Mutating an antibody Fv against a NifU family protein

The target is a NifU family protein from an Actinomycetes bacterium, possibly just one domain of it. Its site is a loop rich in proline and aspartate, flanked by two helices and a stretch near the C-terminus.

Target sequence: MSEQATLIEGNLTDLSTALAADGYRLSVADVSAHGLRLDIEALSDACPDCLVPPPVMETIVRAAIPDADRFTTIDITYPEAATTHG

Starting Fv: VH: QVQLVQSGAEVKKTGSSVKVSCKASGYDFTKYFIHWVRQAPGQALEWMGHFYLLFGTTKYNDKFKGRVTLTVDRSMSTAYMELSSLRSEDTAMYYCKTSPQFLYYWGQGTMVTVSS VL: DIVMTQSPDSLAVSLGERATINCKSSQSLLRSAFGAGGLTWYQQKPGQPPKLLIYWASLLYSGVPDRFSGSGSGTDFTLTISSLQAEDVAVYYCQNLYKHTSTFGQGTKVEIK

The predicted pose of the binder on its target:
């Protein structure tokens, strides 16, 4: 895990704690100069409809990271989300 | 396309059990929740419980916990809801539906009529 | 359990006019890090399963006409139909999805005046 990824994880501690309470694990998959990739994994106690929708999640993530505007893309991979919304 | 196809209508006597099936197609059945919801004639919808296929876990509405059993057959992509000790107030349309929050498909419903 | 109470129980609205349906939860659905919680609105027509309209209190589900909107947070939520169409005659339900509990409101019947 890069130093940048560790710093980003630190910035996201409150979000990660809130997601864990609903049975989801947030992790930093990749950090580049202008890109951020996050993964959300469902755990065995996941609440089926408690997960924050993507538009709201991106807003929360950007608010939590200093200098988040350097990221032109923030890609957040949801459990199950990519297969179901047309 | 995603489909949830439920078994046909049932007429049952009080004190017996009913088992409703819900066959899923068009998506990875093993990744998602299946919920069961019922609606008595002229009444509001009532959530009964769910089965989380990814981990094989269940949750039940406390109102039904002693009488509802949710199971699955992964090889047939089919979920089952069994309701025991039937009462006349269990007469309702029973639906399976998908979850999580971004996969919203409902079965066509299964009418269960309970009479003495 | 969280009790969901809708008002009114029935509503008659002229075509093209605004219909407003309220839903109140017995406990706050607010998630401090997330804003409004898993408050969902459904439309149900006779003989059909419910159709999703709004999720997360205010997000419009794919394919739902934009005359539908949701608002509110905490304990008080509103579904608005900005210009009622004939096909909007139905019963509308709110549902809380707070944590692992799931309860529906009693429903609001919308009719053409």
């Amino acid at each position: 895990m890069s130093e940048q990824a560790t710093l980003i994880e630190g910035n996201l501690t409150d979000l990660s704690t809130a997601l864990a309470a609903d049975g989801y694990r947030l992790s930093v998959a990749d950090v580049s100069a202008h890109g951020l990739r996050l993964d959300i994994e469902a755990l065995s106690d996941a609440c089926p409809d408690c997960l924050v929708p993507p538009p709201v999640m991106e807003t929360i993530v950007r608010a939590a990271i200093p200098d988040a505007d350097r990221f032109t893309t923030i890609d957040i991979t949801y459990p199950e989300a990519a297969t179901t919304h047309g | 396309q995603v489909q949830l196809v439920q078994s046909g209508a049932e007429v049952k006597k009080t004190g017996s059990s009913v088992k409703v099936s819900c066959k899923a197609s068009g998506y990875d059945f093993t990744k998602y929740f299946i919920h069961w919801v019922r609606q008595a004639p002229g009444q509001a919808l009532e959530w009964m419980g769910h089965f989380y296929l990814l981990f094989g876990t269940t949750k039940y509405n406390d109102k039904f916990k002693g009488r509802v059993t949710l199971t699955v057959d992964r090889s047939m992509s089919t979920a089952y809801m069994e309701l025991s000790s039937l009462r006349s107030e269990d007469t309702a349309m029973y639906y399976c539906k998908t979850s999580p929050q971004f996969l919203y498909y409902w079965g066509q419903g299964t009418m269960v009529t309970v009479s003495s | 359990d969280i009790v969901m109470t809708q008002s009114p129980d029935s509503l008659a609205v002229s075509l093209g006019e605004r219909a407003t349906i309220n839903c109140k939860s017995s406990q706050s659905l607010l998630r401090s890090a997330f804003g409004a919680g898993g408050l969902t609105w459904y439309q149900q027509k006779p003989g059909q399963p419910p159709k999703l309209l709004i999720y997360w209190a205010s997000l419009l589900y794919s394919g739902v006409p934009d005359r539908f909107s949701g608002s509110g947070s905490g304990t008080d939520f509103t579904l608005t139909i900005s210009s009622l169409q004939a096909e909007d005659v139905a019963v509308y339900y709110c549902q809380n999805l707070y944590k692992h509990t799931s309860t529906f409101g009693q429903g609001t019947k919308v009719e053409i005046k």

Every structure and binding effect described here is a computational prediction, not a measurement. Binder residues carry H: or L: for the heavy or light chain, and unprefixed residues are the target's. Numbering runs sequentially along each chain rather than following an antibody scheme. Each trial builds on, and is compared with, the best design so far.

Trial 1 is H:Y52H/H:S99A/H:Y105N. H:Tyr52 grazes the target around Ala42 to Ala46, H:Ser99 hydrogen bonds to Asp49, and H:Tyr105 has no lasting contact. The combination is expected to lower affinity sharply. No reliable binding geometry emerges. Alanine cannot hydrogen bond through its side chain, but any of the three mutations could be responsible.

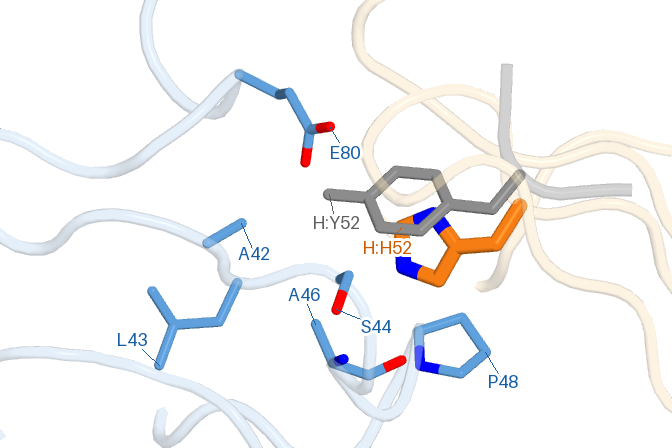
H:Y52H overlaid on the earlier pose near Ala42, Ser44 and Ala46, with the old side chain gray, the new one orange and target residues blue. Throughout, dashed lines are the polar contacts of just the one model drawn; only those that persist from model to model count as bonds in the text.

Trial 2 makes H:S99T alone, changing the CDR-H3 partner of Asp49. When it is applied, binding should persist about unchanged. Threonine only brushes Asp49, while H:Gln101 trades its hydrogen bond to the Leu51 backbone for contact with Ala81. Neither original hydrogen bond seems indispensable.

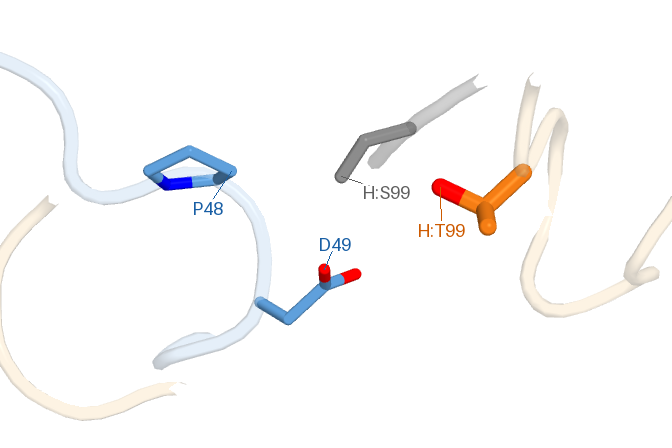
H:S99T beside Pro48 and Asp49.

Trial 3 is H:F55H/H:S99I/L:R31I. H:Phe55 lies against Ala42, Leu43 and Ser44, H:Ser99 bonds to Asp49, and L:Arg31 forms a salt bridge with Asp22. Predicted binding suffers, and the complex cannot be placed with confidence. Giving two carboxylates greasy neighbors in place of polar ones is a plausible cause.

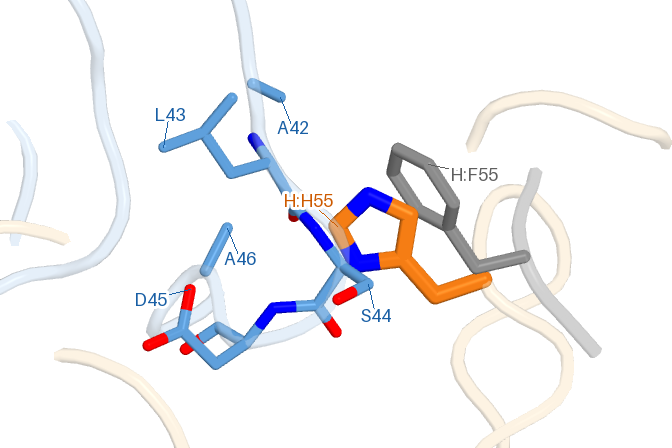
H:F55H overlaid on the earlier pose, along Ala42 to Ala46.

Trial 4, H:S99H, puts an imidazole where the serine meets Asp49. In the model, it appears neutral. Histidine keeps the hydrogen bond, although H:Gln101 loses its bond to Leu51. There seems to be room here for a larger polar side chain.

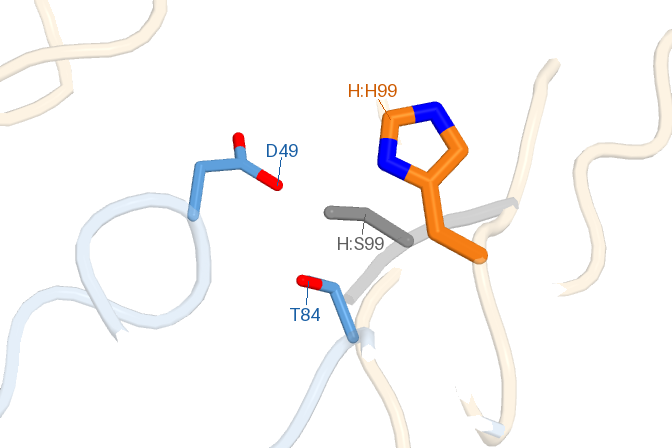
H:S99H near Asp49 and Thr84, with the old binder overlaid on the new pose.

Trial 5 is H:Q101D/H:L103T/L:Y61D. Only H:Gln101 touches the target steadily, lying against Asp49 and Leu51 and hydrogen bonding to both. The short version: likely no change. H:Asp101 merely skims Thr83, the other two stay clear, and L:Trp56 loses contact with Leu51. The glutamine's contacts are apparently expendable.

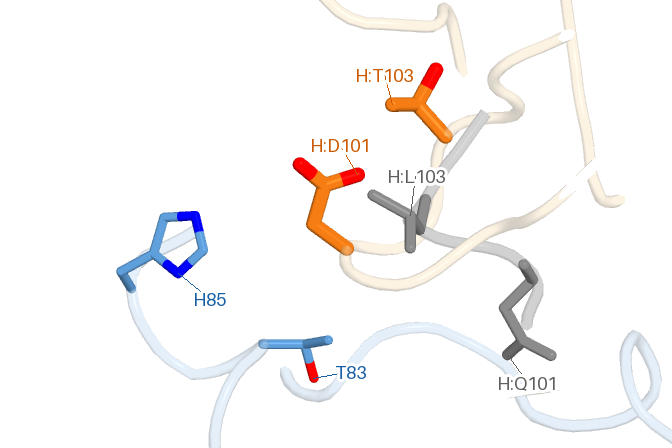
H:Q101D/H:L103T near Thr83 and His85, with the old binder overlaid on the new pose.

Trial 6, H:F55D/H:S99F/H:L103Y, replaces the ring over Ala42 to Ser44, the serine bonded to Asp49, and a leucine without steady contact. The variant's affinity is estimated to be lower than that of the best design so far. Its docking is uncertain. Adding negative charge near an acidic loop could hurt, as could crowding Asp49 with a phenyl ring.

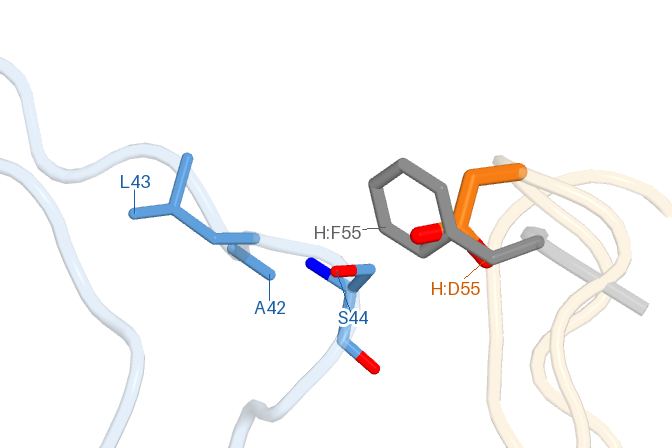
H:F55D beside Ala42, Leu43 and Ser44.

Trial 7 is H:Y52I/H:L103P/L:L97F. H:Tyr52 touches the loop lightly, H:Leu103 stays clear, and L:Leu97 rests against Asp49. These mutations are expected to leave affinity intact. H:Ile52 settles against Ala46 and L:Phe97 still meets Asp49. H:Thr57 gains a hydrogen bond to the Ser44 backbone and L:His100 reaches Asp22, but the extra contacts bring no evident benefit.

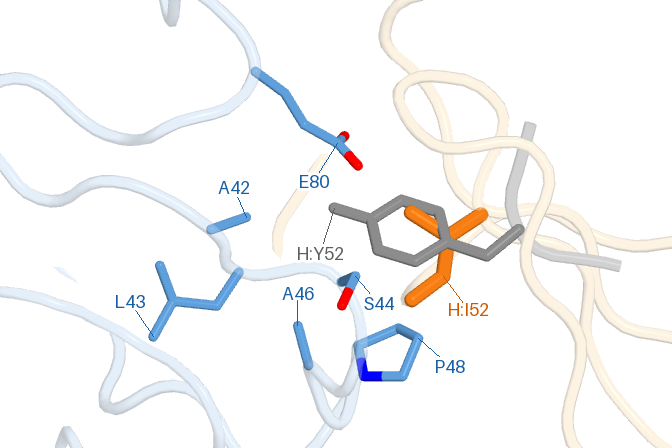
H:Y52I near Ala42, Ser44, Ala46 and Pro48.

Trial 8, H:F33Y, adds a hydroxyl to the CDR-H1 ring that sits against Pro48. With this mutation, binding should weaken. The model finds no dependable pose. Aromatic faces suit proline rings, and H:His35 and H:His50 also surround this one, so the pocket may be too snug for a hydroxyl.

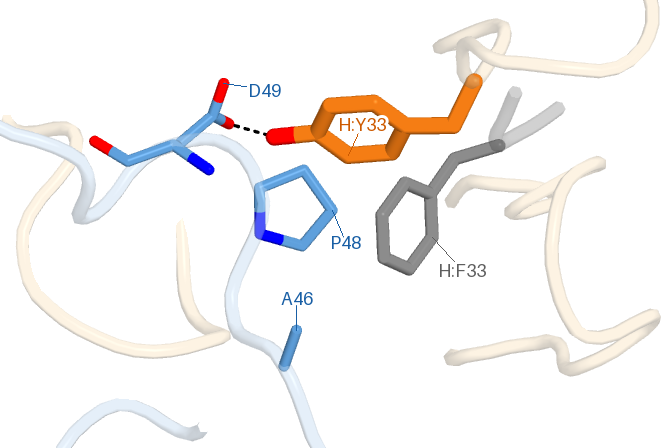
H:F33Y beside Ala46, Pro48 and Asp49.

Trial 9 is H:S99V/H:Q101S/H:Y104R. The serine and glutamine both hydrogen bond to Asp49, while H:Tyr104 has no steady contact. Modelled binding suffers, with no trustworthy geometry to inspect. Every variant with a nonpolar residue at H:99 has now lost ground, though always alongside other mutations.

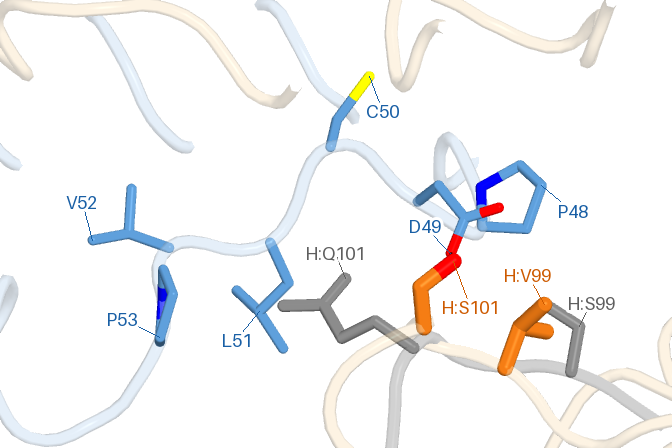
H:S99V/H:Q101S along Pro48 to Pro53.

Trial 10 is H:L103S/L:A33V/L:K99G. H:Leu103 is out of contact, L:Ala33 grazes Ala18 and Ile60, and L:Lys99 grazes Cys47 and Cys50. In the prediction, the set appears to boost binding, and all three mutations are carried forward. L:Val33 now nestles against Asp14, Leu15 and Ile60, the other two positions gain no contacts, and H:Gln101 loses its bond to Leu51. Better filling between the helices is a reasonable explanation, but valine's share is not isolated.

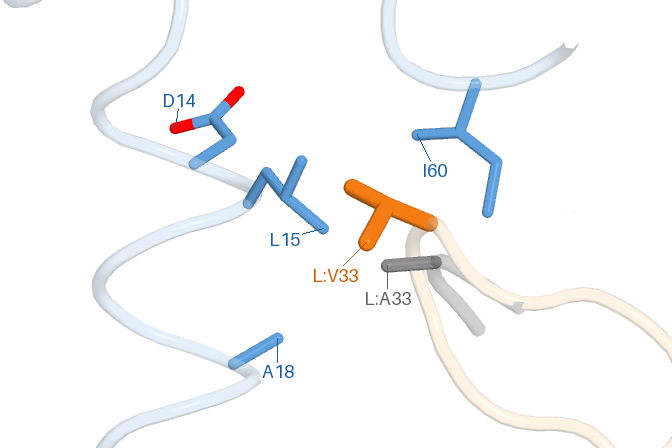
L:A33V among Asp14, Leu15, Ala18 and Ile60.

Trial 11, L:R31Y, replaces the CDR-L1 arginine paired with Asp22. In short: likely much worse binding. No convincing complex forms in the model. Tyrosine cannot make a salt bridge, so this single mutation suggests that the charge pair is an anchor, though the ring's bulk may also interfere.

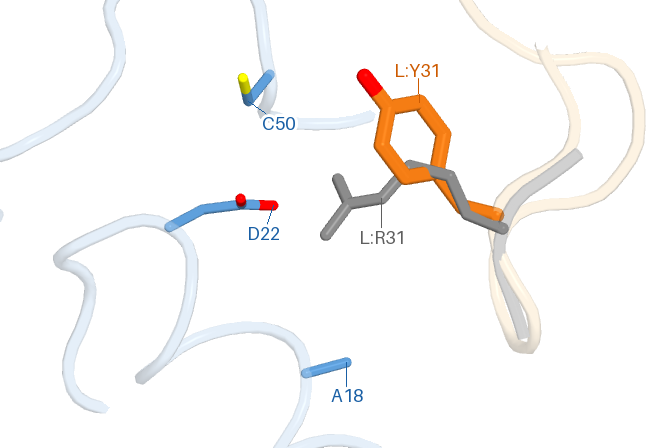
L:R31Y near Ala18, Asp22 and Cys50.

Trial 12, L:S32M, lengthens a residue that just brushes Ala18. Affinity is estimated to be lower than for the best design so far. Methionine finds no stable contact. Losing so faint a touch hardly explains the result, and an effect on the shape of CDR-L1 is only a guess.

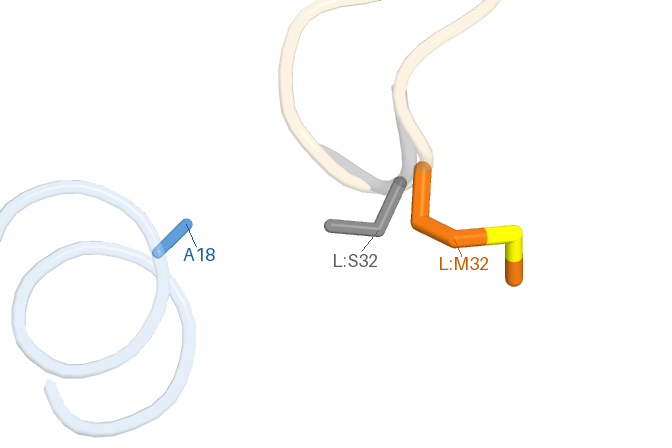
L:S32M near Ala18.

Trial 13 is H:Y52M/H:Q101I/L:F34W. H:Tyr52 skims the loop, H:Gln101 now leans on Ala81, and L:Phe34 sits among Leu15, Ala18, Leu19 and Val52. The combination is expected to lower affinity. L:Trp34 additionally reaches Met57 and Ile60, H:Ile101 meets Leu51 and Tyr78, and H:Met52 still only skims. However, L:Val33 loses Leu15 and H:Phe55 loses Ala42, so the new packing may come at the expense of existing fit.

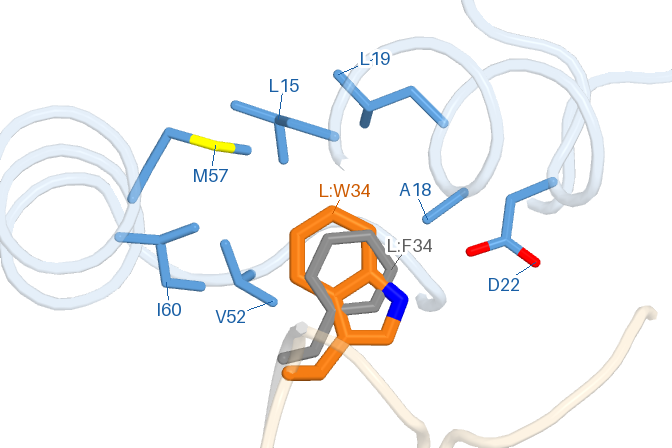
L:F34W among Leu15, Leu19, Val52, Met57 and Ile60.

Trial 14, L:A36L, enlarges a CDR-L1 residue with no steady target contact. When it is applied, binding should strengthen greatly, and the mutation is kept. The leucine itself only brushes Val52 and Val56. Its neighbor L:Phe34, however, moves off Leu15, Ala18 and Leu19 onto Met57 and Ile60, while H:Phe102 gains Leu51. The benefit is probably indirect, with leucine bracing the loop in a better position against this hydrophobic patch.

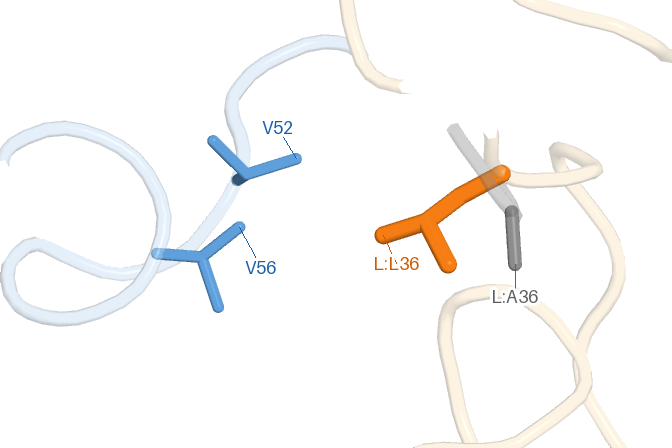
L:A36L beside Val52 and Val56.

Trial 15 is H:F55L/L:F34W/L:Y55R. H:Phe55 covers Ala42 to Ser44, L:Phe34 contacts Val52, Met57 and Ile60, and the framework residue L:Tyr55 lies against Pro53. Computed binding suffers. Tryptophan adds Leu15 and Leu19, but H:Leu55 misses Ser44 and L:Arg55 hardly reaches Pro53. L:Trp56 also loses a hydrogen bond to the Leu51 backbone, and L:Leu97 leaves Asp49. Either an oversized indole or the uncovered proline could be to blame.

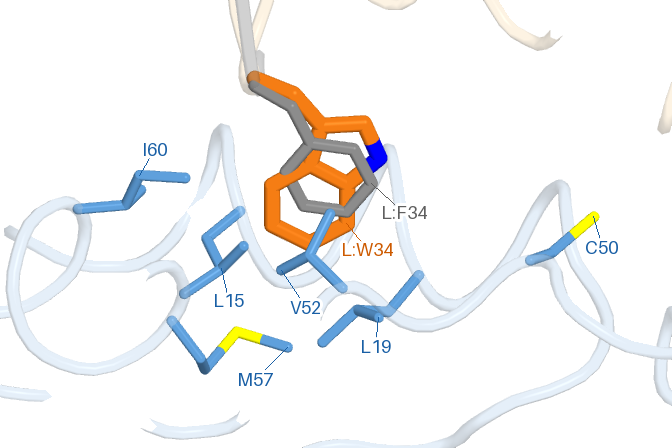
L:F34W among Leu15, Leu19, Val52, Met57 and Ile60.

Trial 16 is H:Y32D/L:R31K/L:F34I. H:Tyr32 rests against Glu80, L:Arg31 pairs with Asp22, and L:Phe34 covers Val52, Met57 and Ile60. In the model, the set appears to compromise binding. Lysine keeps the salt bridge, but isoleucine holds only Ile60 and H:Asp32 just grazes Ala82. The pose shifts, and despite some new heavy-chain contacts, H:Phe102 loses Leu51, Val52 and Pro53. Repulsion from Glu80 and an underfilled patch are both plausible causes.

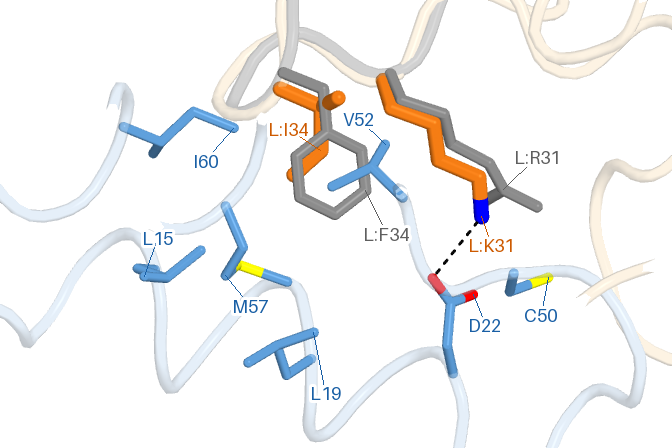
L:R31K/L:F34I near Asp22, Val52, Met57 and Ile60.

Trial 17, H:Y32H/L:R31K/L:F34Y, changes the same partners of Glu80, Asp22 and the hydrophobic patch. The short version: likely better binding, and all three mutations are kept. Histidine stays against Glu80 and lysine retains the salt bridge. L:Tyr34 preserves the phenylalanine's packing and adds a hydrogen bond to the Cys50 backbone. That bond is an appealing explanation, although no variant tests it alone.

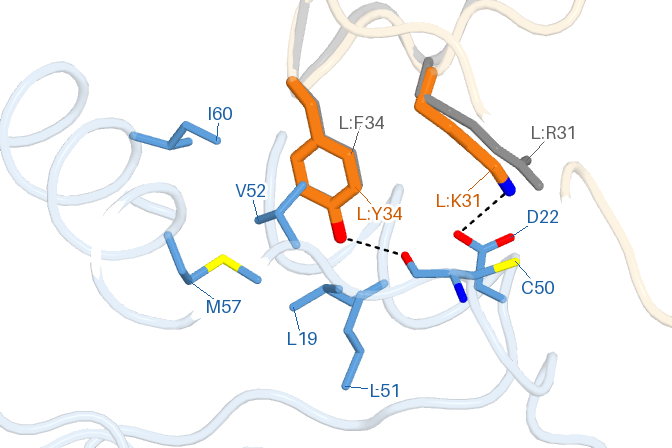
L:R31K/L:F34Y near Asp22, Cys50, Val52, Met57 and Ile60.

Trial 18 makes H:F55H alone, at the ring covering Ala42 to Ser44. Affinity is estimated to be close to that of the best design so far, so the mutation is not kept. Histidine still touches Leu43 and Ser44 and hydrogen bonds to the Ala42 backbone, while H:Thr57 bonds to the Ser44 backbone. Polar contacts seem to offset the lost packing. This points suspicion in trial 3 toward the isoleucines, though the background differs.

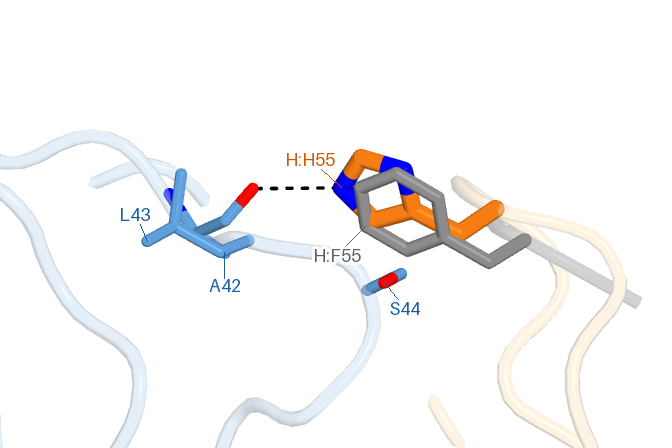
H:F55H beside Ala42, Leu43 and Ser44.

The best design overall comes from trial 17 and carries H:Y32H/H:L103S/L:R31K/L:A33V/L:F34Y/L:A36L/L:K99G. It is predicted to bind far better than the start, with a confidently modelled interface.

Final Fv: VH: QVQLVQSGAEVKKTGSSVKVSCKASGYDFTKHFIHWVRQAPGQALEWMGHFYLLFGTTKYNDKFKGRVTLTVDRSMSTAYMELSSLRSEDTAMYYCKTSPQFSYYWGQGTMVTVSS VL: DIVMTQSPDSLAVSLGERATINCKSSQSLLKSVYGLGGLTWYQQKPGQPPKLLIYWASLLYSGVPDRFSGSGSGTDFTLTISSLQAEDVAVYYCQNLYGHTSTFGQGTKVEIK

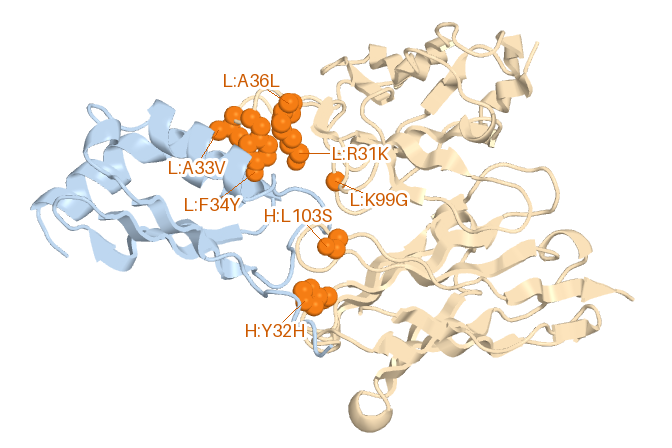
The final complex, with the target pale blue, the binder pale orange and side chains that differ from the start as orange spheres.

For this target, the predictions favor a well-fitted CDR-L1. That means a positive charge at L:31 for Asp22, valine at L:33 against the helix bearing Leu15, tyrosine at L:34 covering Val52, Met57 and Ile60 while bonding to Cys50, and leucine at L:36 in apparent support. The central loop is held by rings, with H:Phe33, H:His35 and H:His50 around Pro48, and H:Phe102, L:Tyr55 and L:Trp56 along Cys50 to Pro54. Asp49 seems to prefer a polar neighbor at H:99, while H:55 accepts phenylalanine or histidine.

The predictions argue against tyrosine at H:33 or L:31 and methionine at L:32. Nonpolar residues at H:99, tryptophan or isoleucine at L:34, and aspartate at H:32 or H:55 also look risky, but that evidence comes only from combined mutations.